Side-chain swaps in a minibinder against 7,8-dihydroneopterin aldolase

Target, 7,8-dihydroneopterin aldolase from Bacteroidota: MRFREGFFLFLAMINIALQGAEFFAYHGFYPEEQKIGCRFLVDVNVGFVPPGDLLEDNLSKTVDYERVYIITCEEMKQPRKLIETVGQAIIDRIKKKYPFVESIEVTIKKLTPPLSGKVAHSAVIINYKKS

Starting binder, 78 residues: NNEEEEIEALQSFIQTLLGLLIRGRLPVTEALVKAFEGVVEDMEEEAAEEDATQLAKEAAQQGKILLEFLKEAYRKSQ

In silico complex, binder last:
Amino acid sequence: MRFREGFFLFLAMINIALQGAEFFAYHGFYPEEQKIGCRFLVDVNVGFVPPGDLLEDNLSKTVDYERVYIITCEEMKQPRKLIETVGQAIIDRIKKKYPFVESIEVTIKKLTPPLSGKVAHSAVIINYKKS
Amino acid sequence: NNEEEEIEALQSFIQTLLGLLIRGRLPVTEALVKAFEGVVEDMEEEAAEEDATQLAKEAAQQGKILLEFLKEAYRKSQ
Repeated sequence: MRFREGFFLFLAMINIALQGAEFFAYHGFYPEEQKIGCRFLVDVNVGFVPPGDLLEDNLSKTVDYERVYIITCEEMKQPRKLIETVGQAIIDRIKKKYPFVESIEVTIKKLTPPLSGKVAHSAVIINYKKS
Repeated sequence: NNEEEEIEALQSFIQTLLGLLIRGRLPVTEALVKAFEGVVEDMEEEAAEEDATQLAKEAAQQGKILLEFLKEAYRKSQ
């Protein structure tokens, strides 16, 4: 019985992650912000239980981080007032491409070093969890 | 490394000035505009070098745009 022998596969959660993807992008609430641009870092973490045996070495059974990066690039090229909107758009497109995913976390960091203190960035963190 | 740190400091300075300008807290004088023109000229020279980093090019672009905003603010104050 494959189910009983594959107890590990039944309980295994896999995360595919993009970490530290850098962008120069034009998101911002004020028009001046959308003209001047800013540096952003984006992390995307996608959690899933493999729909099949990973030993089959089949791309259709996993999340392709290159596809996640392409989605991220495309959404970062669409200026938005709210960074939350960008993160939600990334999540929605990943869900559409990979309906089997269990969780998605998108972190978008605006890289504006403060003049004082030790804050490297401000961040928006958006989580999706399949019900 | 040291060059990258200097450019990042300039970007932070530009973002700080932009924030003050948006909030109406930056008095824009002719002296400020002229001083910032010099900063932008230096940034553009660096960005025009054959081995210029993408960071240097982005900073120069940001500087040029802030300069346009400063010039407009100065004109409106006359």

The target site comprised Glu32, Lys35 and Ile36 in helices, Phe24, Cys38 and Arg39 in strands, and loop residues including Tyr26, Tyr30, Gly37 and the stretch from Thr112 to Lys118. The binder met it with helices 1 and 3. All structures and binding changes here were computed, not measured.

Design 1. The F69Y variant showed greatly reduced predicted binding. Binder Phe69, in helix 3, had rested against target Glu32 and Lys35, but with tyrosine no reliable complex emerged. The added hydroxyl may have lacked room or a hydrogen-bond partner.

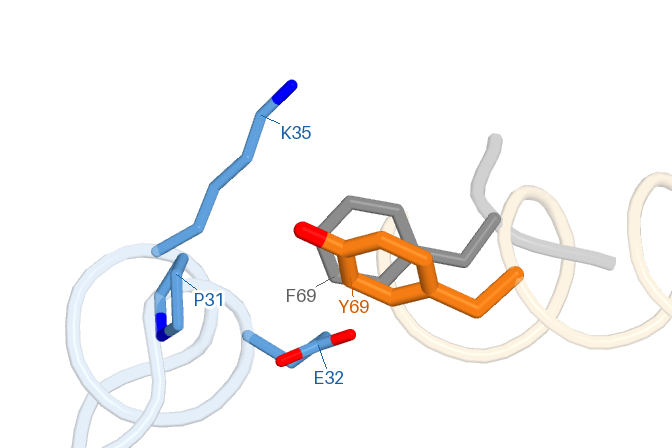
F69Y near target Pro31, Glu32 and Lys35, with the old side chain gray, the new one orange and target residues blue. Only one of the repeated predictions is pictured each time, with dashes for its possible hydrogen bonds; the text goes by what most predictions agree on, which may be fewer bonds.

Design 2. The E8L/F69L variant was predicted to be far less able to bind. It gave up the salt bridge from binder Glu8, in helix 1, to target Arg39, along with the aromatic ring at 69. The binder's placement became uncertain, and neither swap could be blamed alone.

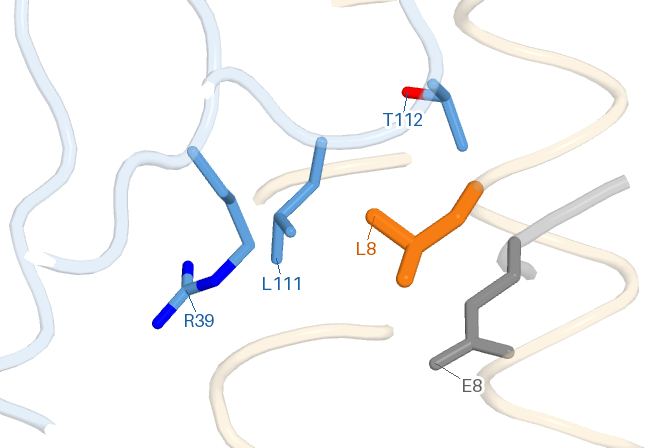
E8L near target Arg39, Leu111 and Thr112.

Design 3. As a result of S12F, predicted affinity decreased. Binder Ser12, in helix 1, had hydrogen-bonded to the backbone of target Pro113. Phenylalanine touched target Thr112, Pro113 and Pro114 but could not make that bond. Wider contact apparently did not compensate for replacing a small polar residue.

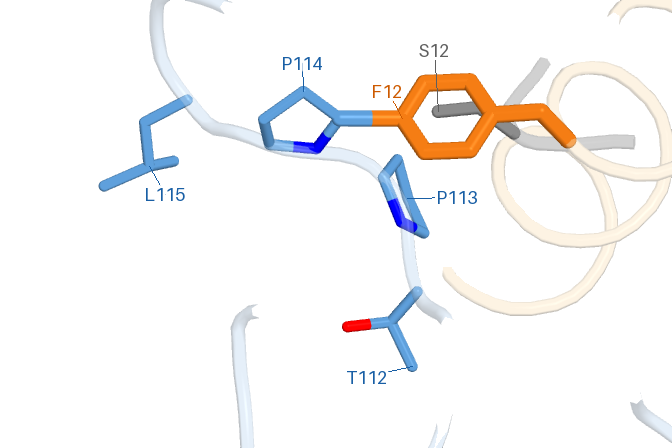
S12F beside target Thr112, Pro113, Pro114 and Leu115.

Design 4. With Q62F, the binder likely ranked far below the running best, still the starting sequence. Binder Gln62, in helix 3, had lain against target Phe24 and Ile36 and hydrogen-bonded to the Gly37 backbone. Phenylalanine, bulkier and without an amide, gave no trustworthy pose.

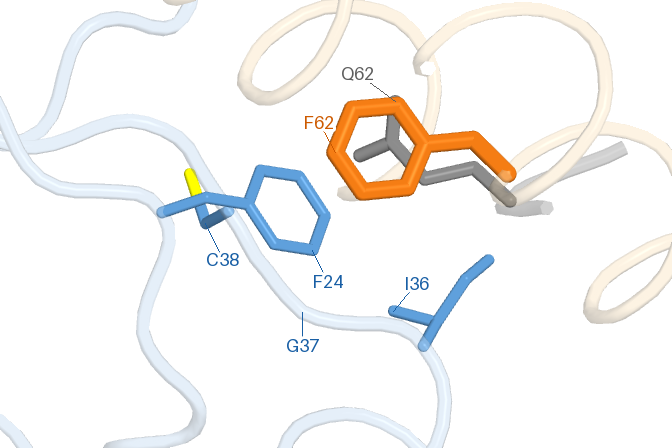
Q62F laid onto the earlier design's pose, near target Phe24, Ile36, Gly37 and Cys38.

Design 5. The Q61L variant showed reduced binding in the model. Binder Gln61, in helix 3, had only grazed target Tyr26, and leucine kept no consistent contact. A polar side chain may suit this edge, though so faint a contact explained little.

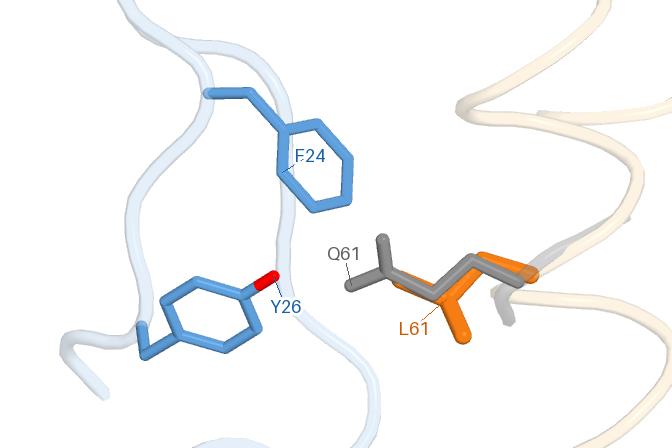
Q61L near target Phe24 and Tyr26.

Design 6. The Q62E variant was expected to bind much less well, and no convincing complex formed. Glutamate has nearly glutamine's shape, which suggested that chemistry mattered at binder position 62. It lacks the amide hydrogen-bond donor and would bring a charge against nonpolar target Phe24 and Ile36.

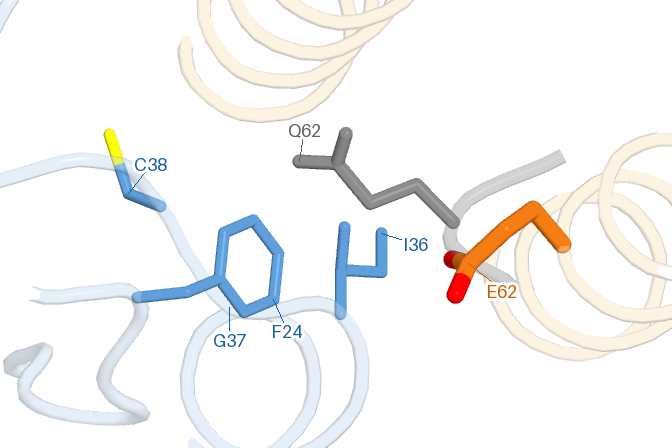
Q62E near target Phe24, Ile36, Gly37 and Cys38.

Design 7. With Q11E, computed affinity increased, and this became the running best. Binder Gln11, in helix 1, had leaned on target Arg39; glutamate kept that contact and added a salt bridge, while binder Glu8 lost its own. Binder Leu18 and Arg23 gained contacts with target Pro114, and Leu20 with Ser116, while Ser12 left target Pro113 and Leu18 left Glu32. Position 11 was probably the better place to pair with the arginine.

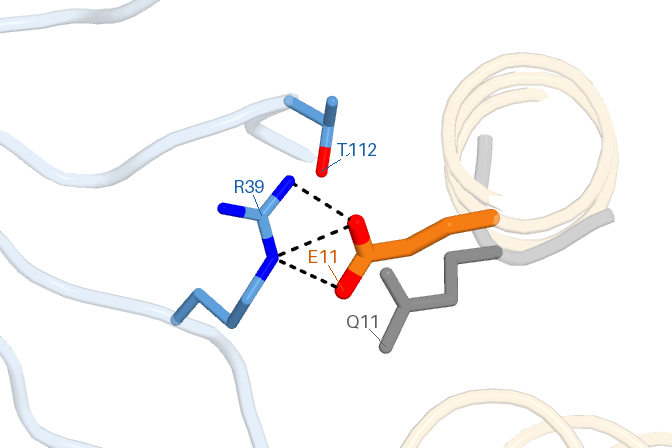
Q11E beside target Arg39 and Thr112.

Design 8. With L20K/E30A, the binder likely ranked above the running best, and both swaps were carried forward. Binder Lys20, in helix 1, kept leucine's contact with target Ser116 and added a hydrogen bond to its backbone. Position 30, in helix 2, made no lasting target contact before or after. The new bond was a plausible contributor, but neither swap was tested alone.

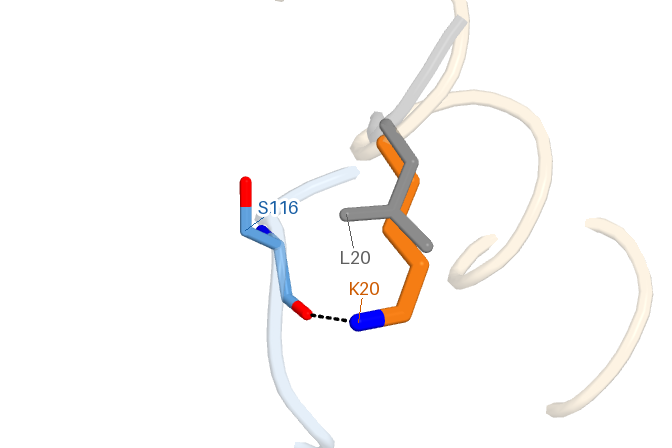
L20K beside target Ser116.

Design 9. The Q15M variant showed sharply reduced predicted binding. Binder Gln15, in helix 1, had hydrogen-bonded to the backbone of target Gly37 and touched Thr112. Methionine is similar in length but cannot donate that bond, which may be why no dependable pose was found.

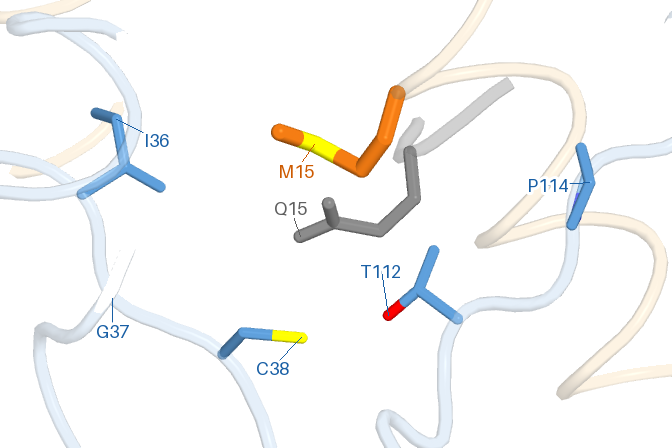
Q15M near target Ile36, Gly37, Cys38, Thr112 and Pro114.

Design 10. The Q62F variant, now made on the updated running best, was predicted to be far less able to bind. Again the complex could not be placed reliably. Here binder Gln62 had touched target Phe24 and Ile36 without bonding to Gly37, so the ring's bulk or shape was probably a problem in itself.

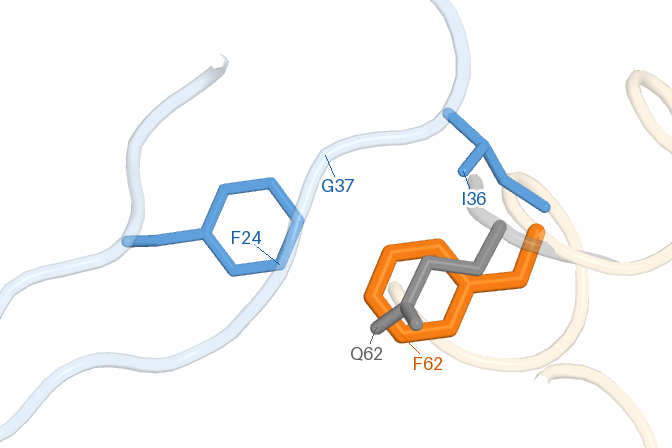
Q62F near target Phe24, Ile36 and Gly37.

Design 11. With L55H/F69L, predicted affinity roughly held, and neither swap was kept. Binder His55, in helix 3, retained leucine's contact with target Arg39 and added a hydrogen bond. Binder Leu69 touched target Glu32 but lost Lys35. Elsewhere, binder Gln62 regained its bond to Gly37, and Ser12 left Thr112. Gains may have offset losses; leucine at 69 was at least tolerable in this combination.

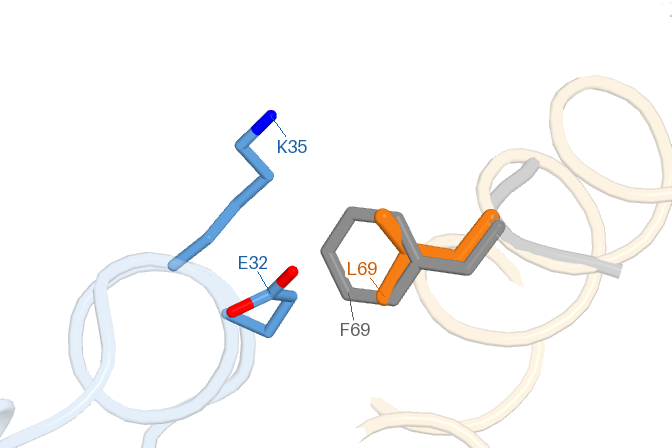
F69L beside target Glu32 and Lys35.

Design 12. With S12N, the binder likely ranked below the running best. Both serine and asparagine touched target Thr112, so the contacts did not explain the drop. Taken with S12F, it suggested that binder position 12 preferred a small side chain.

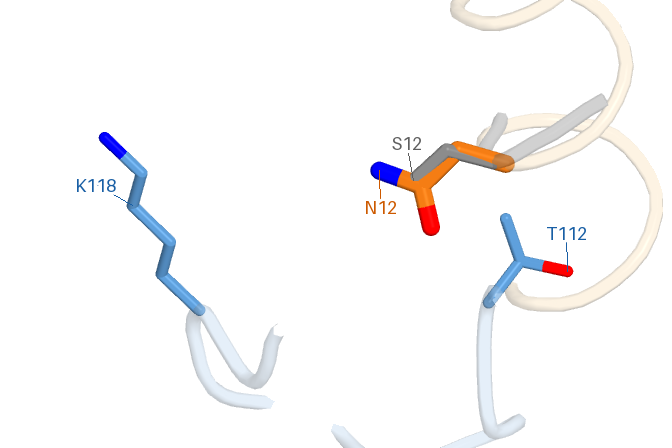
S12N near target Thr112 and Lys118.

Design 13. The K20H/F69M variant showed much weaker modelled binding, with no credible pose. Binder Lys20 had bonded to target Ser116, and Phe69 had covered Glu32 and Lys35. Histidine has less reach than lysine and methionine lacks a flat ring, so either could have been responsible.

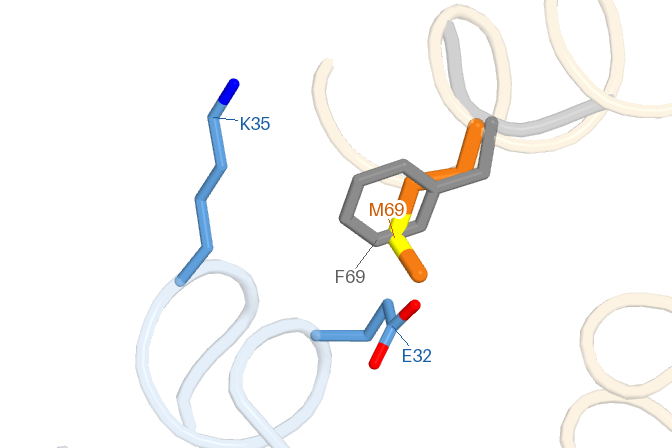
F69M laid onto the earlier design's pose, near target Glu32 and Lys35.

Design 14. The E8D variant was predicted to be less able to bind. Binder Glu8 had by now only brushed target Arg39, whereas aspartate formed a salt bridge with it. The contacts therefore did not account for the loss. Aspartate's lower helix propensity, or competition with binder Glu11, might have.

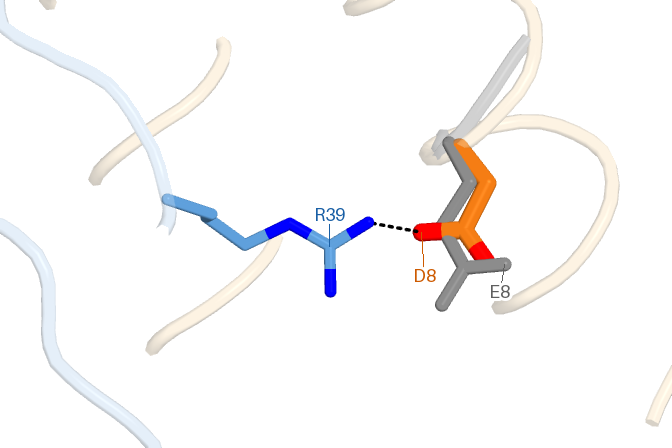
E8D beside target Arg39.

Design 15. As a result of T16Q, predicted affinity increased, giving a new running best. Binder Thr16, in helix 1, had touched target Gly117, and the longer glutamine reached Lys118 too. Its reach and greater helix propensity may both have helped, even though binder Lys20 lost its hydrogen bond to target Ser116.

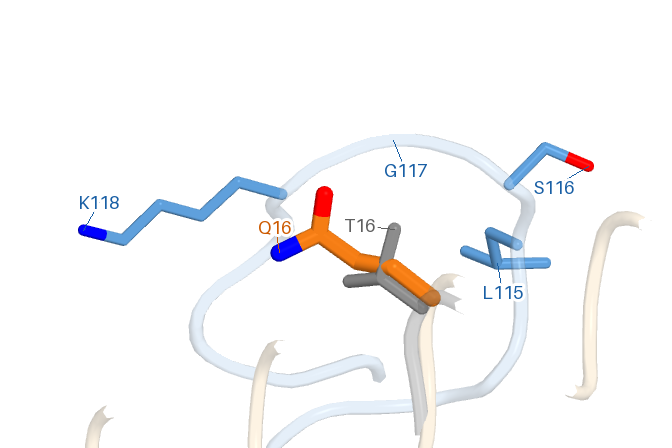
T16Q beside target Leu115, Ser116, Gly117 and Lys118.

Design 16. With E58H, the binder likely ranked alongside the running best, and the swap was not kept. At binder position 58, in helix 3, histidine lay against target Phe24 as glutamate had, while binder Gln62 recovered its bond to Gly37. The contact with Phe24 seemed not to need a negative charge.

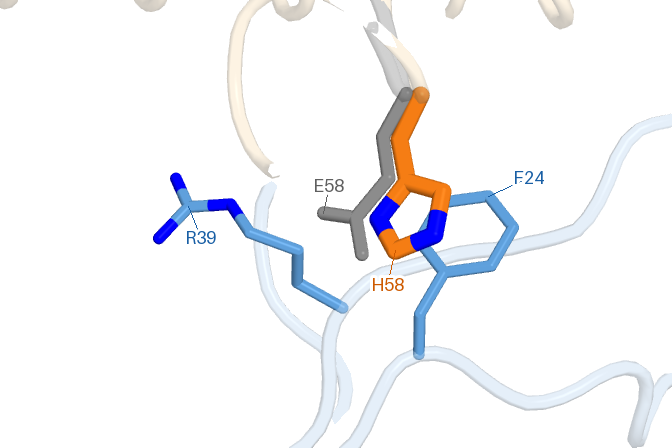
E58H near target Phe24 and Arg39.

Design 17. The F69N variant showed greatly reduced predicted binding. Where binder Phe69 had spanned target Glu32 and Lys35, asparagine scarcely reached Glu32. A short polar residue probably could not cover the nonpolar stems of those charged side chains.

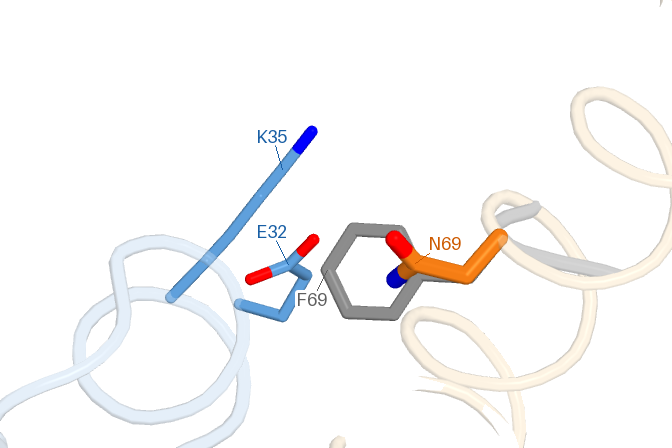
F69N near target Glu32 and Lys35.

Design 18. The L18F variant was predicted to be about as able to bind, and was not adopted. Binder Leu18, in helix 1, had touched target Ile36 and Pro114; phenylalanine kept both and added Glu32 and Glu33. There was apparently room for a ring, but no clear benefit.

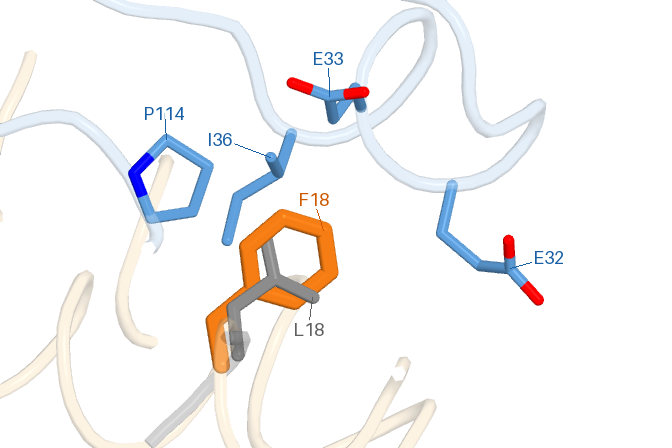
L18F beside target Glu32, Glu33, Ile36 and Pro114.

The overall best was design 15, carrying Q11E/T16Q/L20K/E30A. Its predicted binding was far better than the start's, and its interface was modelled with confidence.

Its sequence: NNEEEEIEALESFIQQLLGKLIRGRLPVTAALVKAFEGVVEDMEEEAAEEDATQLAKEAAQQGKILLEFLKEAYRKSQ

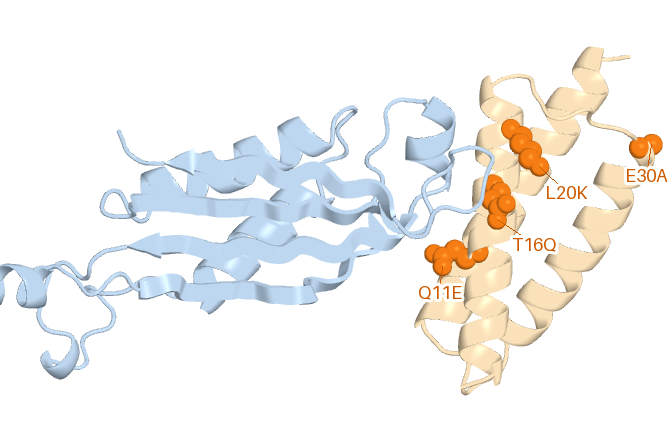
The whole final complex, with the target pale blue, the binder pale orange and the side chains that differ from the start as orange spheres.

On binder helix 1, the predictions favored glutamate at 11 to pair with target Arg39, glutamine at 15 to bond to the Gly37 backbone, and a small serine at 12 beside Thr112. Along the adjoining target loop, they favored glutamine at binder position 16 against Gly117 and Lys118, and lysine at 20 against Ser116, although the lysine's gain was shared with E30A. Binder position 18 accepted either leucine or phenylalanine against target Ile36 and Pro114.

On helix 3, they favored glutamine at 62 against target Phe24 and Ile36, glutamine at 61, which ended up hydrogen-bonded to Tyr26, and phenylalanine at 69 across Glu32 and Lys35. Position 58 tolerated histidine. Binder Gly19, Ile22, Arg23, Ile65 and Glu68 also met the target but were never varied.

The predictions argued against aspartate at binder position 8, larger residues at 12, methionine at 15, leucine at 61, a ring or negative charge at 62, and tyrosine or asparagine at 69. Extra contacts alone, even a new salt bridge, did not guarantee better predicted binding.